Designing a minibinder for an Acinetobacter core-binding domain

The surface this binder covers is mostly helix, bordered by loops, and mixes oily side chains with charged ones. It belongs to a core-binding (CB) domain-containing protein from Acinetobacter, and the binder is a helical miniprotein of 69 residues. All structures and binding outcomes here come from computation, not from measurement.

Target sequence: MKLPKAIKRGDSWRICVNFNNKRHTSTHDTEKQATEWAARKLIELKDADKNKDNNQLPQHTYKEAIEYYMAHVTPKKKGARWETLRYKKLLRENVDLVNTYLEDLKPIQFSQFRDKRLKEVTSTSVNREMELLSAVLHHAIRELGWLRAPYDYC

Starting binder: GGLSGFERFMAMLMLREIARELGIDYSSEEFEARLDELREEVREYVRNPESKEETYARMREYLERRNRQ

Modelled complex:
């Protein structure tokens, strides 16, 4: 295993760690700091990879995320009753989507949801439904850690 | 000119996939900037999901190039 080399960018040093076909980049004040970060990051990634192989990231469905949101977030909002009813309708009418594991969600599933709903309701109503679905997903990312974000650092 | 709510939601899912493939760790601010820069690719995919391979290839190449700079 070879550590990557830092590249000077003006007054700072940039370095990229590749692990399992994924790149992790960081910028530091000195070449030594960049190299030390890369070494620690590789150790962190190898440890996380072992934990993944040992079966440990809990898998949550969209349904579980929606139900959590209805139980813990929606009650604190103005209009909580209406939002709860709307989420219950989404759960009832979109069984395949809501039983999808969060990590397996794909953009095509939402394109298909949109196209189907536009045949039944106005675009304003579809936009509202997409806002409800989006809020749950963002909460699962930012507050619960049930879905990994595309951004991650201290 | 910005992305609709649906398009932004789709962009988040698309960029999550690509950033994870490339191992890029964005700040929230950097991520939002990349969303804005790729809005036309997101719109193209939203309008025509069959374009996934071409659209993702362009987005991946852009993000990889941007990250090297």
């Amino acid at each position: 295993m070879k550590l990557p080399k830092a590249i000077k960018r003006g007054d700072s040093w940039r370095i990229c760690v590749n692990f399992n076909n994924k790149r992790h980049t960081s910028t530091h004040d000195t070449e030594k700091q960049a190299t030390e970060w890369a070494a620690r990051k590789l150790i962190e990634l190898k440890d996380a990879d072992k934990n993944k192989d040992n079966n440990q990231l809990p898998q949550h469905t969209y349904k579980e995320a929606i139900e959590y949101y209805m139980a813990h977030v929606t009650p604190k909002k103005k209009g909580a009753r209406w939002e709860t009813l709307r989420y219950k309708k989404l759960l009832r009418e979109n069984v395949d989507l809501v039983n999808t594991y969060l990590e397996d969600l794909k953009p095509i599933q939402f394109s298909q949801f949109r196209d189907k709903r536009l045949k039944e309701v106005t675009s304003t109503s579809v936009n509202r439904e997409m806002e409800l679905l989006s809020a749950v997903l963002h909460h699962a990312i930012r507050e619960l850690g049930w879905l990994r974000a595309p951004y991650d650092y201290c | 000119g910005g992305l609709s709510g649906f398009e932004r939601f789709m962009a988040m899912l698309m960029l999550r996939e690509i950033a994870r493939e490339l191992g890029i760790d964005y700040s929230s601010e950097e991520f939002e900037a990349r969303l804005d820069e790729l809005r036309e690719e997101v719109r193209e995919y939203v309008r025509n999901p069959e374009s996934k391979e071409e659209t993702y290839a362009r987005m991946r190449e852009y993000l990889e190039r941007r990250n090297r700079q």

Every change is made to the binder, and each variant is built from and compared with the best design so far.

1. Problem: What does changing leucine 22 to methionine do in the first helix? Solution: The variant performs about the same in silico and is set aside. Leu22 has no steady contact with the target, and the more flexible methionine only grazes target Arg23.

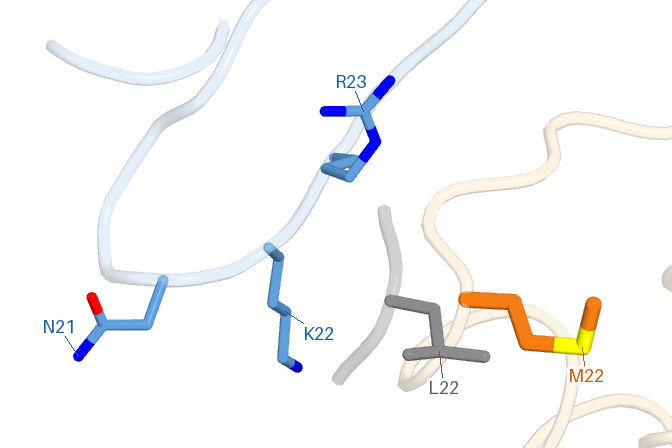
Leucine 22 to methionine near target Asn21, Lys22 and Arg23, with the old side chain gray, the new one orange and target residues blue. Here and below, any dashes link polar atoms that lie close in one sampled model; some don't hold up in repeat predictions, and the text doesn't count them.

2. Problem: How does methionine 14 to leucine fare in the same helix? Solution: It outperforms the starting design in silico and is kept. Both side chains rest on target Pro107, but branched, less flexible leucine may fit the ring more snugly. Binder Glu17 also gains contact with Pro107 and a salt bridge to target Lys106.

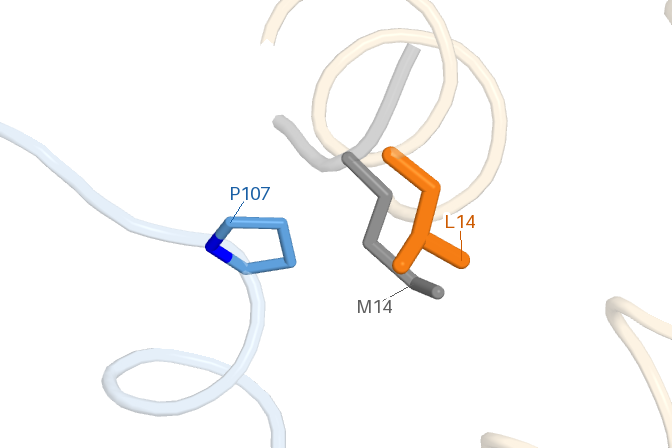
Methionine 14 to leucine beside target Pro107.

3. Problem: What about glycine 5 to serine together with phenylalanine 6 to tryptophan? Solution: The pair outperforms in silico, and both changes carry forward. Ser5 hydrogen-bonds to target Glu131, where glycine had no steady contact. The larger Trp6 keeps phenylalanine's contacts with target Arg114 and Met130, reaches Asn127 and Glu131, and adds a backbone hydrogen bond to the latter. This variant alone cannot divide the credit.

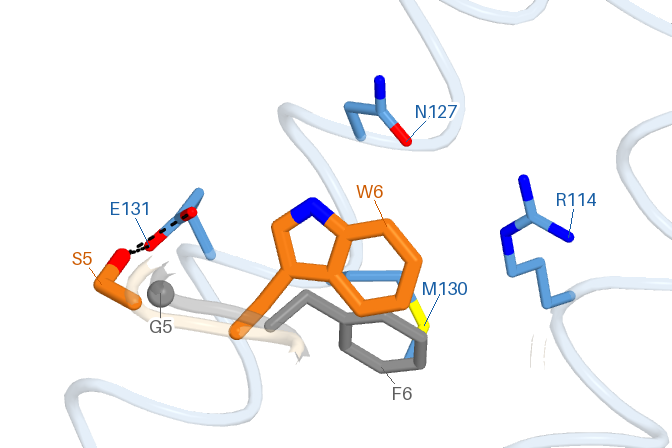
Glycine 5 to serine and phenylalanine 6 to tryptophan, overlaid near target Arg114, Asn127, Met130 and Glu131.

4. Problem: What happens a helical turn later, with phenylalanine 9 to methionine? Solution: This variant outperforms in silico and becomes the best design so far. Methionine touches the same target residues: Phe110, Ser134 and Leu137. Its flexibility may let the helix settle differently on this largely oily patch, since the binder shifts, Ser5 hydrogen-bonds to target Ser134, and binder Arg8 meets target Tyr153.

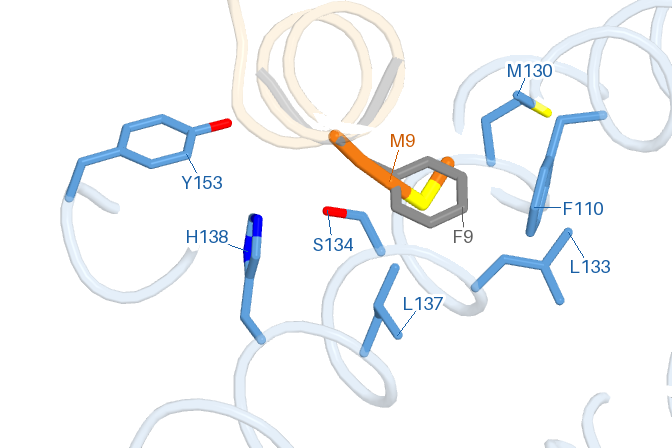
Phenylalanine 9 to methionine, overlaid among target residues including Phe110, Ser134 and Leu137.

5. Problem: Does serine 28 to arginine, in the second helix, make a difference? Solution: The result is level in silico, so serine stays. Ser28 only brushes target Pro150, while the longer arginine lies against target Tyr151. The binder moves and its Leu13 loses target Leu105, so gains and losses may cancel.

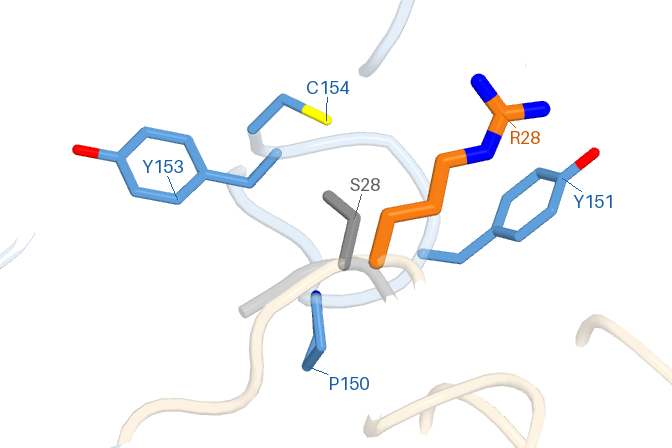
Serine 28 to arginine, overlaid near target Pro150 and Tyr151.

6. Problem: What follows from serine 27 to alanine, in a loop, plus glutamate 29 to serine, in the second helix? Solution: The pair underperforms badly in silico and is dropped. Neither original residue steadily touches the target. Ala27 now meets target Arg148 and Ser29 stays clear, while binder Met12 and Phe31 both lose target Tyr151. Serine often caps the start of a helix, so losing that cap is a possible cause, though neither change is tested alone.

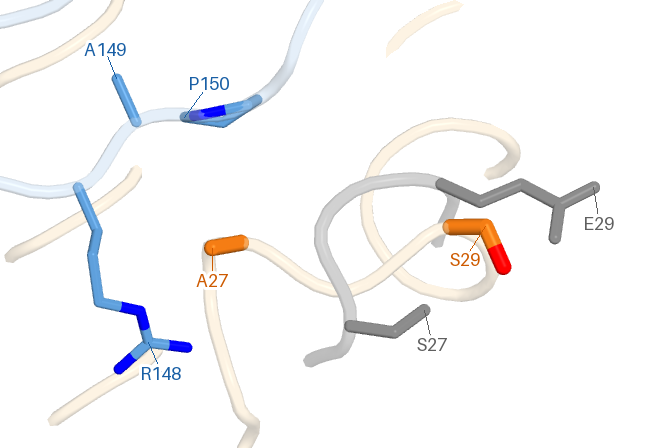
Serine 27 to alanine and glutamate 29 to serine, overlaid near target Arg148, Ala149 and Pro150.

7. Problem: How does the design respond to serine 5 to valine? Solution: It holds steady in silico, and the change is not adopted. Serine's hydrogen bonds to target Ser134 give way to a glancing touch from valine, which suggests they contribute little.

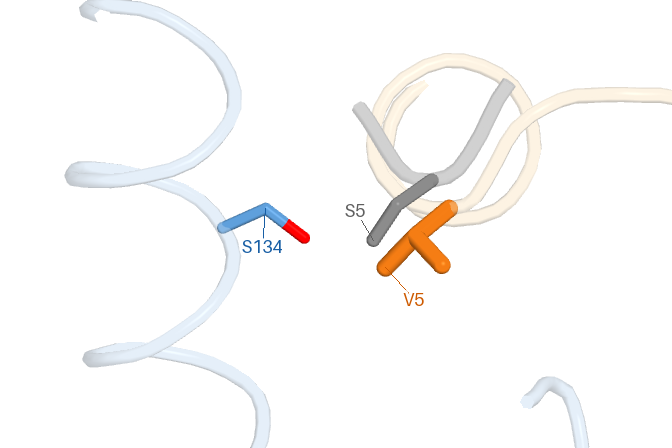
Serine 5 to valine, overlaid beside target Ser134.

8. Problem: And serine 5 to glycine, the starting residue? Solution: Again the variant ties in silico, and Ser5 remains. Glycine keeps the backbone hydrogen bond to target Ser134 and loses the side-chain one. With serine dispensable here, Trp6 is the likelier source of the gain in variant 3.

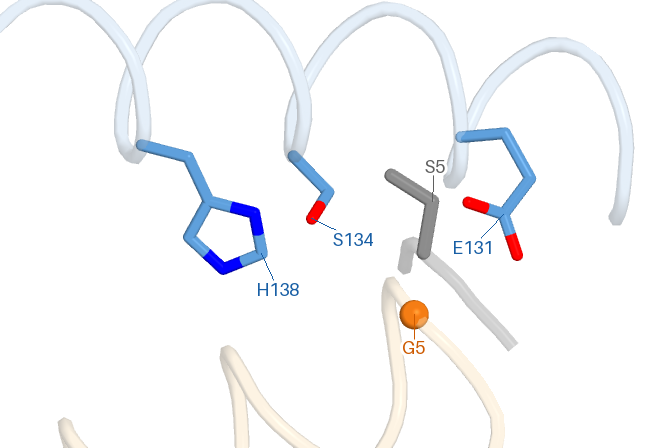
Serine 5 to glycine near target Glu131, Ser134 and His138.

9. Problem: What does methionine 12 to valine do in the first helix? Solution: It underperforms in silico, so methionine stays. Met12 spans target Tyr151 and Tyr153, whereas the shorter valine reaches only Tyr151. The binder shifts, and Trp6 loses target Arg114 and Glu131. Lost reach and valine's weaker preference for helices may both contribute.

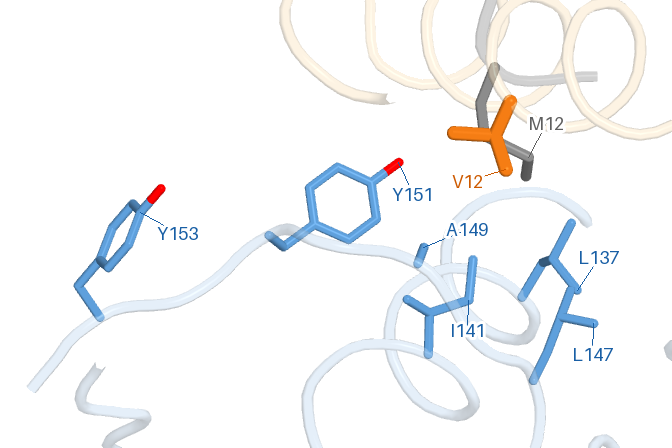
Methionine 12 to valine among target residues including Leu137, Tyr151 and Tyr153.

10. Problem: How do arginine 16 to alanine and glutamate 32 to arginine fare together? Solution: The variant underperforms in silico, and both changes are discarded. Arg16 forms a salt bridge with target Glu103 and hydrogen-bonds to the backbone of target Leu102 and Leu105. Alanine can do neither, and touches target Tyr151 in a shifted pose. Position 32 skims target Tyr153 either way, making the loss of Arg16 the likelier cause, though this is unproven.

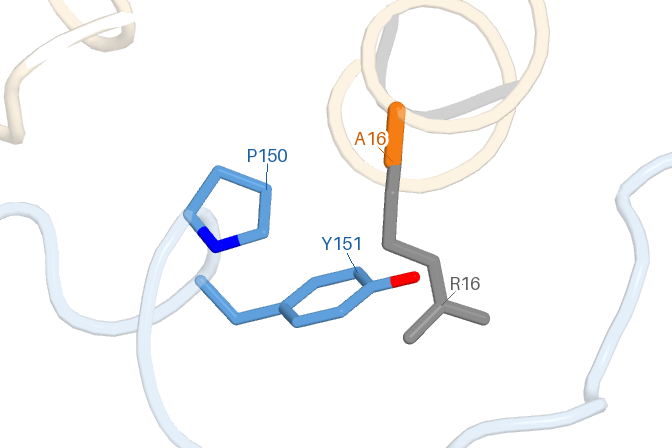
Arginine 16 to alanine, overlaid near target Pro150 and Tyr151.

11. Problem: What comes of tyrosine 45 to histidine in the second helix? Solution: It underperforms by a wide margin in silico and is rejected. Tyr45 only lightly touches target Pro107, Ile108 and Ser111, and the smaller, more polar histidine makes no steady contact. The binder moves, taking Trp6 off target Arg114 and Glu131. Tyrosine's faint contacts do not by themselves explain so large a drop.

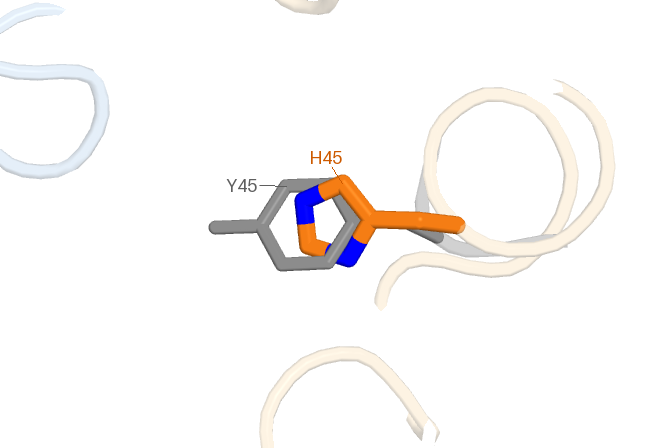
Tyrosine 45 to histidine, overlaid, with no target residue close enough to be drawn.

12. Problem: Does lysine 52 to arginine matter in the third helix? Solution: The change outperforms in silico and is carried forward. Arginine keeps lysine's contact with target Ser111 and adds a salt bridge to target Asp115. The charge is unchanged, so the benefit probably comes from arginine's reach and its broad tip, which suits pairing with a carboxylate.

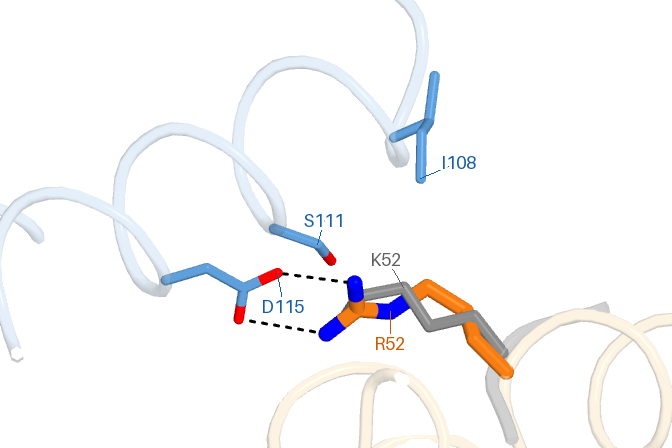
Lysine 52 to arginine, overlaid near target Ile108, Ser111 and Asp115.

13. Problem: What is the effect of glutamate 32 to glutamine? Solution: Little changes in silico, and glutamate is retained. Glu32 now lies against target Tyr151, while neutral glutamine just grazes target Asp152. The negative charge seems unnecessary here.

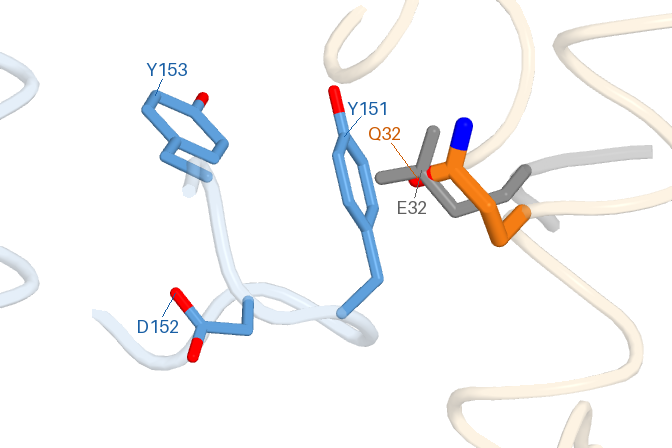
Glutamate 32 to glutamine near target Tyr151, Asp152 and Tyr153.

14. Problem: How does arginine 52 to proline compare? Solution: The variant heavily underperforms in silico, so Arg52 stays. Proline loses both the contact with target Ser111 and the salt bridge to Asp115. The binder shifts, and its Trp6 and Val46 leave target Arg114. Proline also lacks a backbone amide hydrogen and may distort the third helix.

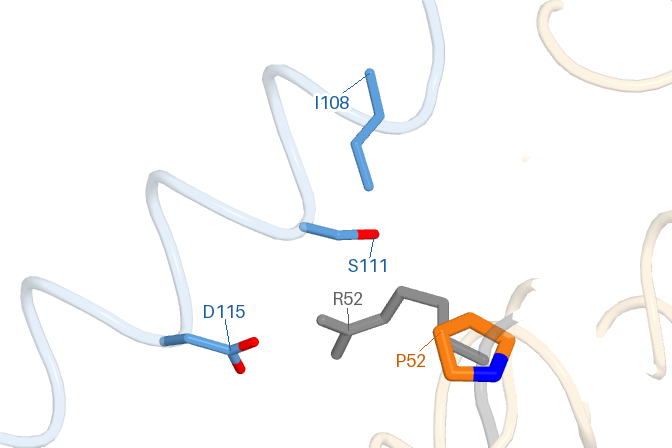
Arginine 52 to proline near target Ile108, Ser111 and Asp115.

15. Problem: What about glutamate 17 to glutamine with phenylalanine 31 to tryptophan? Solution: Together they match the best design so far in silico, and neither is kept. Gln17 sits against target Pro107 as glutamate does. The larger Trp31 keeps target Tyr151 and adds Pro150, but binder Arg16 loses its hydrogen bond to target Leu102, which may offset the added contact.

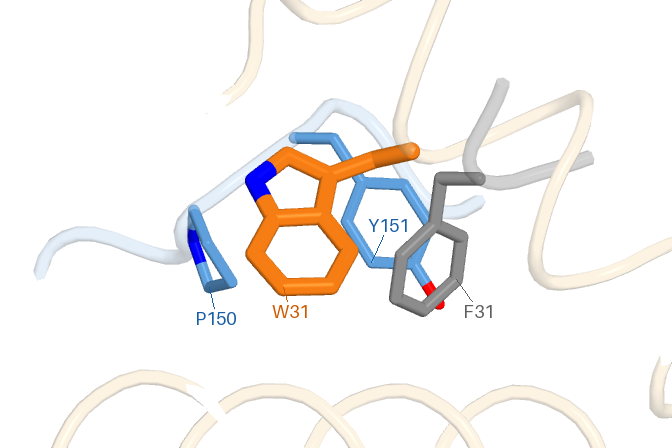
Phenylalanine 31 to tryptophan beside target Pro150 and Tyr151.

16. Problem: What does serine 5 to alanine do? Solution: It comes out even in silico, leaving serine in place. Both residues hydrogen-bond to target Ser134 through the backbone, which needs no particular side chain.

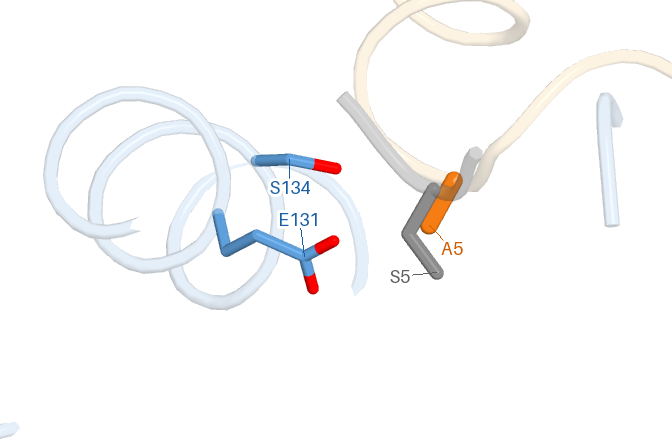
Serine 5 to alanine near target Glu131 and Ser134.

The best design overall is variant 12, which carries Ser5, Trp6, Met9, Leu14 and Arg52. It far outperforms the starting design in silico, and its interface is predicted with confidence.

Final binder: GGLSSWERMMAMLLLREIARELGIDYSSEEFEARLDELREEVREYVRNPESREETYARMREYLERRNRQ

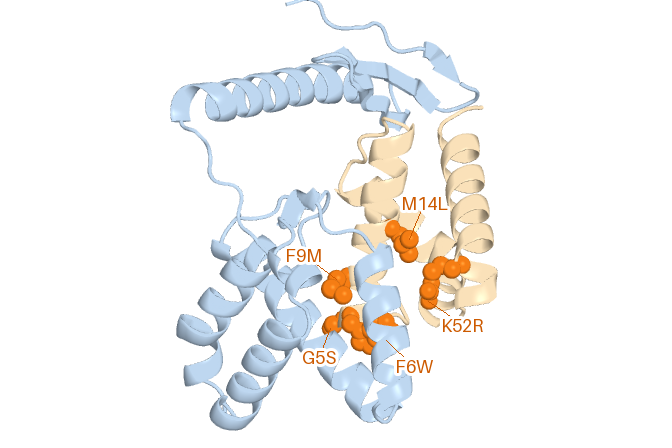
The final complex, with the target pale blue, the binder pale orange and side chains that differ from the start as orange spheres.

So what does this target want from a binder? The predictions favor a first helix with a hydrophobic face: a large aromatic at position 6 against target Arg114 and Met130, flexible methionine at 9 against Phe110 and Leu137, and a long side chain at 12 against Tyr151. Binder Met10, Leu13 and Leu14 cover target Pro107, with leucine preferred to methionine at 14. In the second helix, Phe31 meets target Tyr151 and Tyr45 meets Pro107 and Ile108.

Around that core, the predictions favor arginines facing the target's acidic residues: positions 16 and 20 at Glu103, and 52 at Asp115. Positions 5, 22, 28 and 32 tolerate the single changes tried. The predictions argue against valine at 12, histidine at 45 and proline at 52, and against two pairs of changes: Ala27 with Ser29, and Ala16 with Arg32.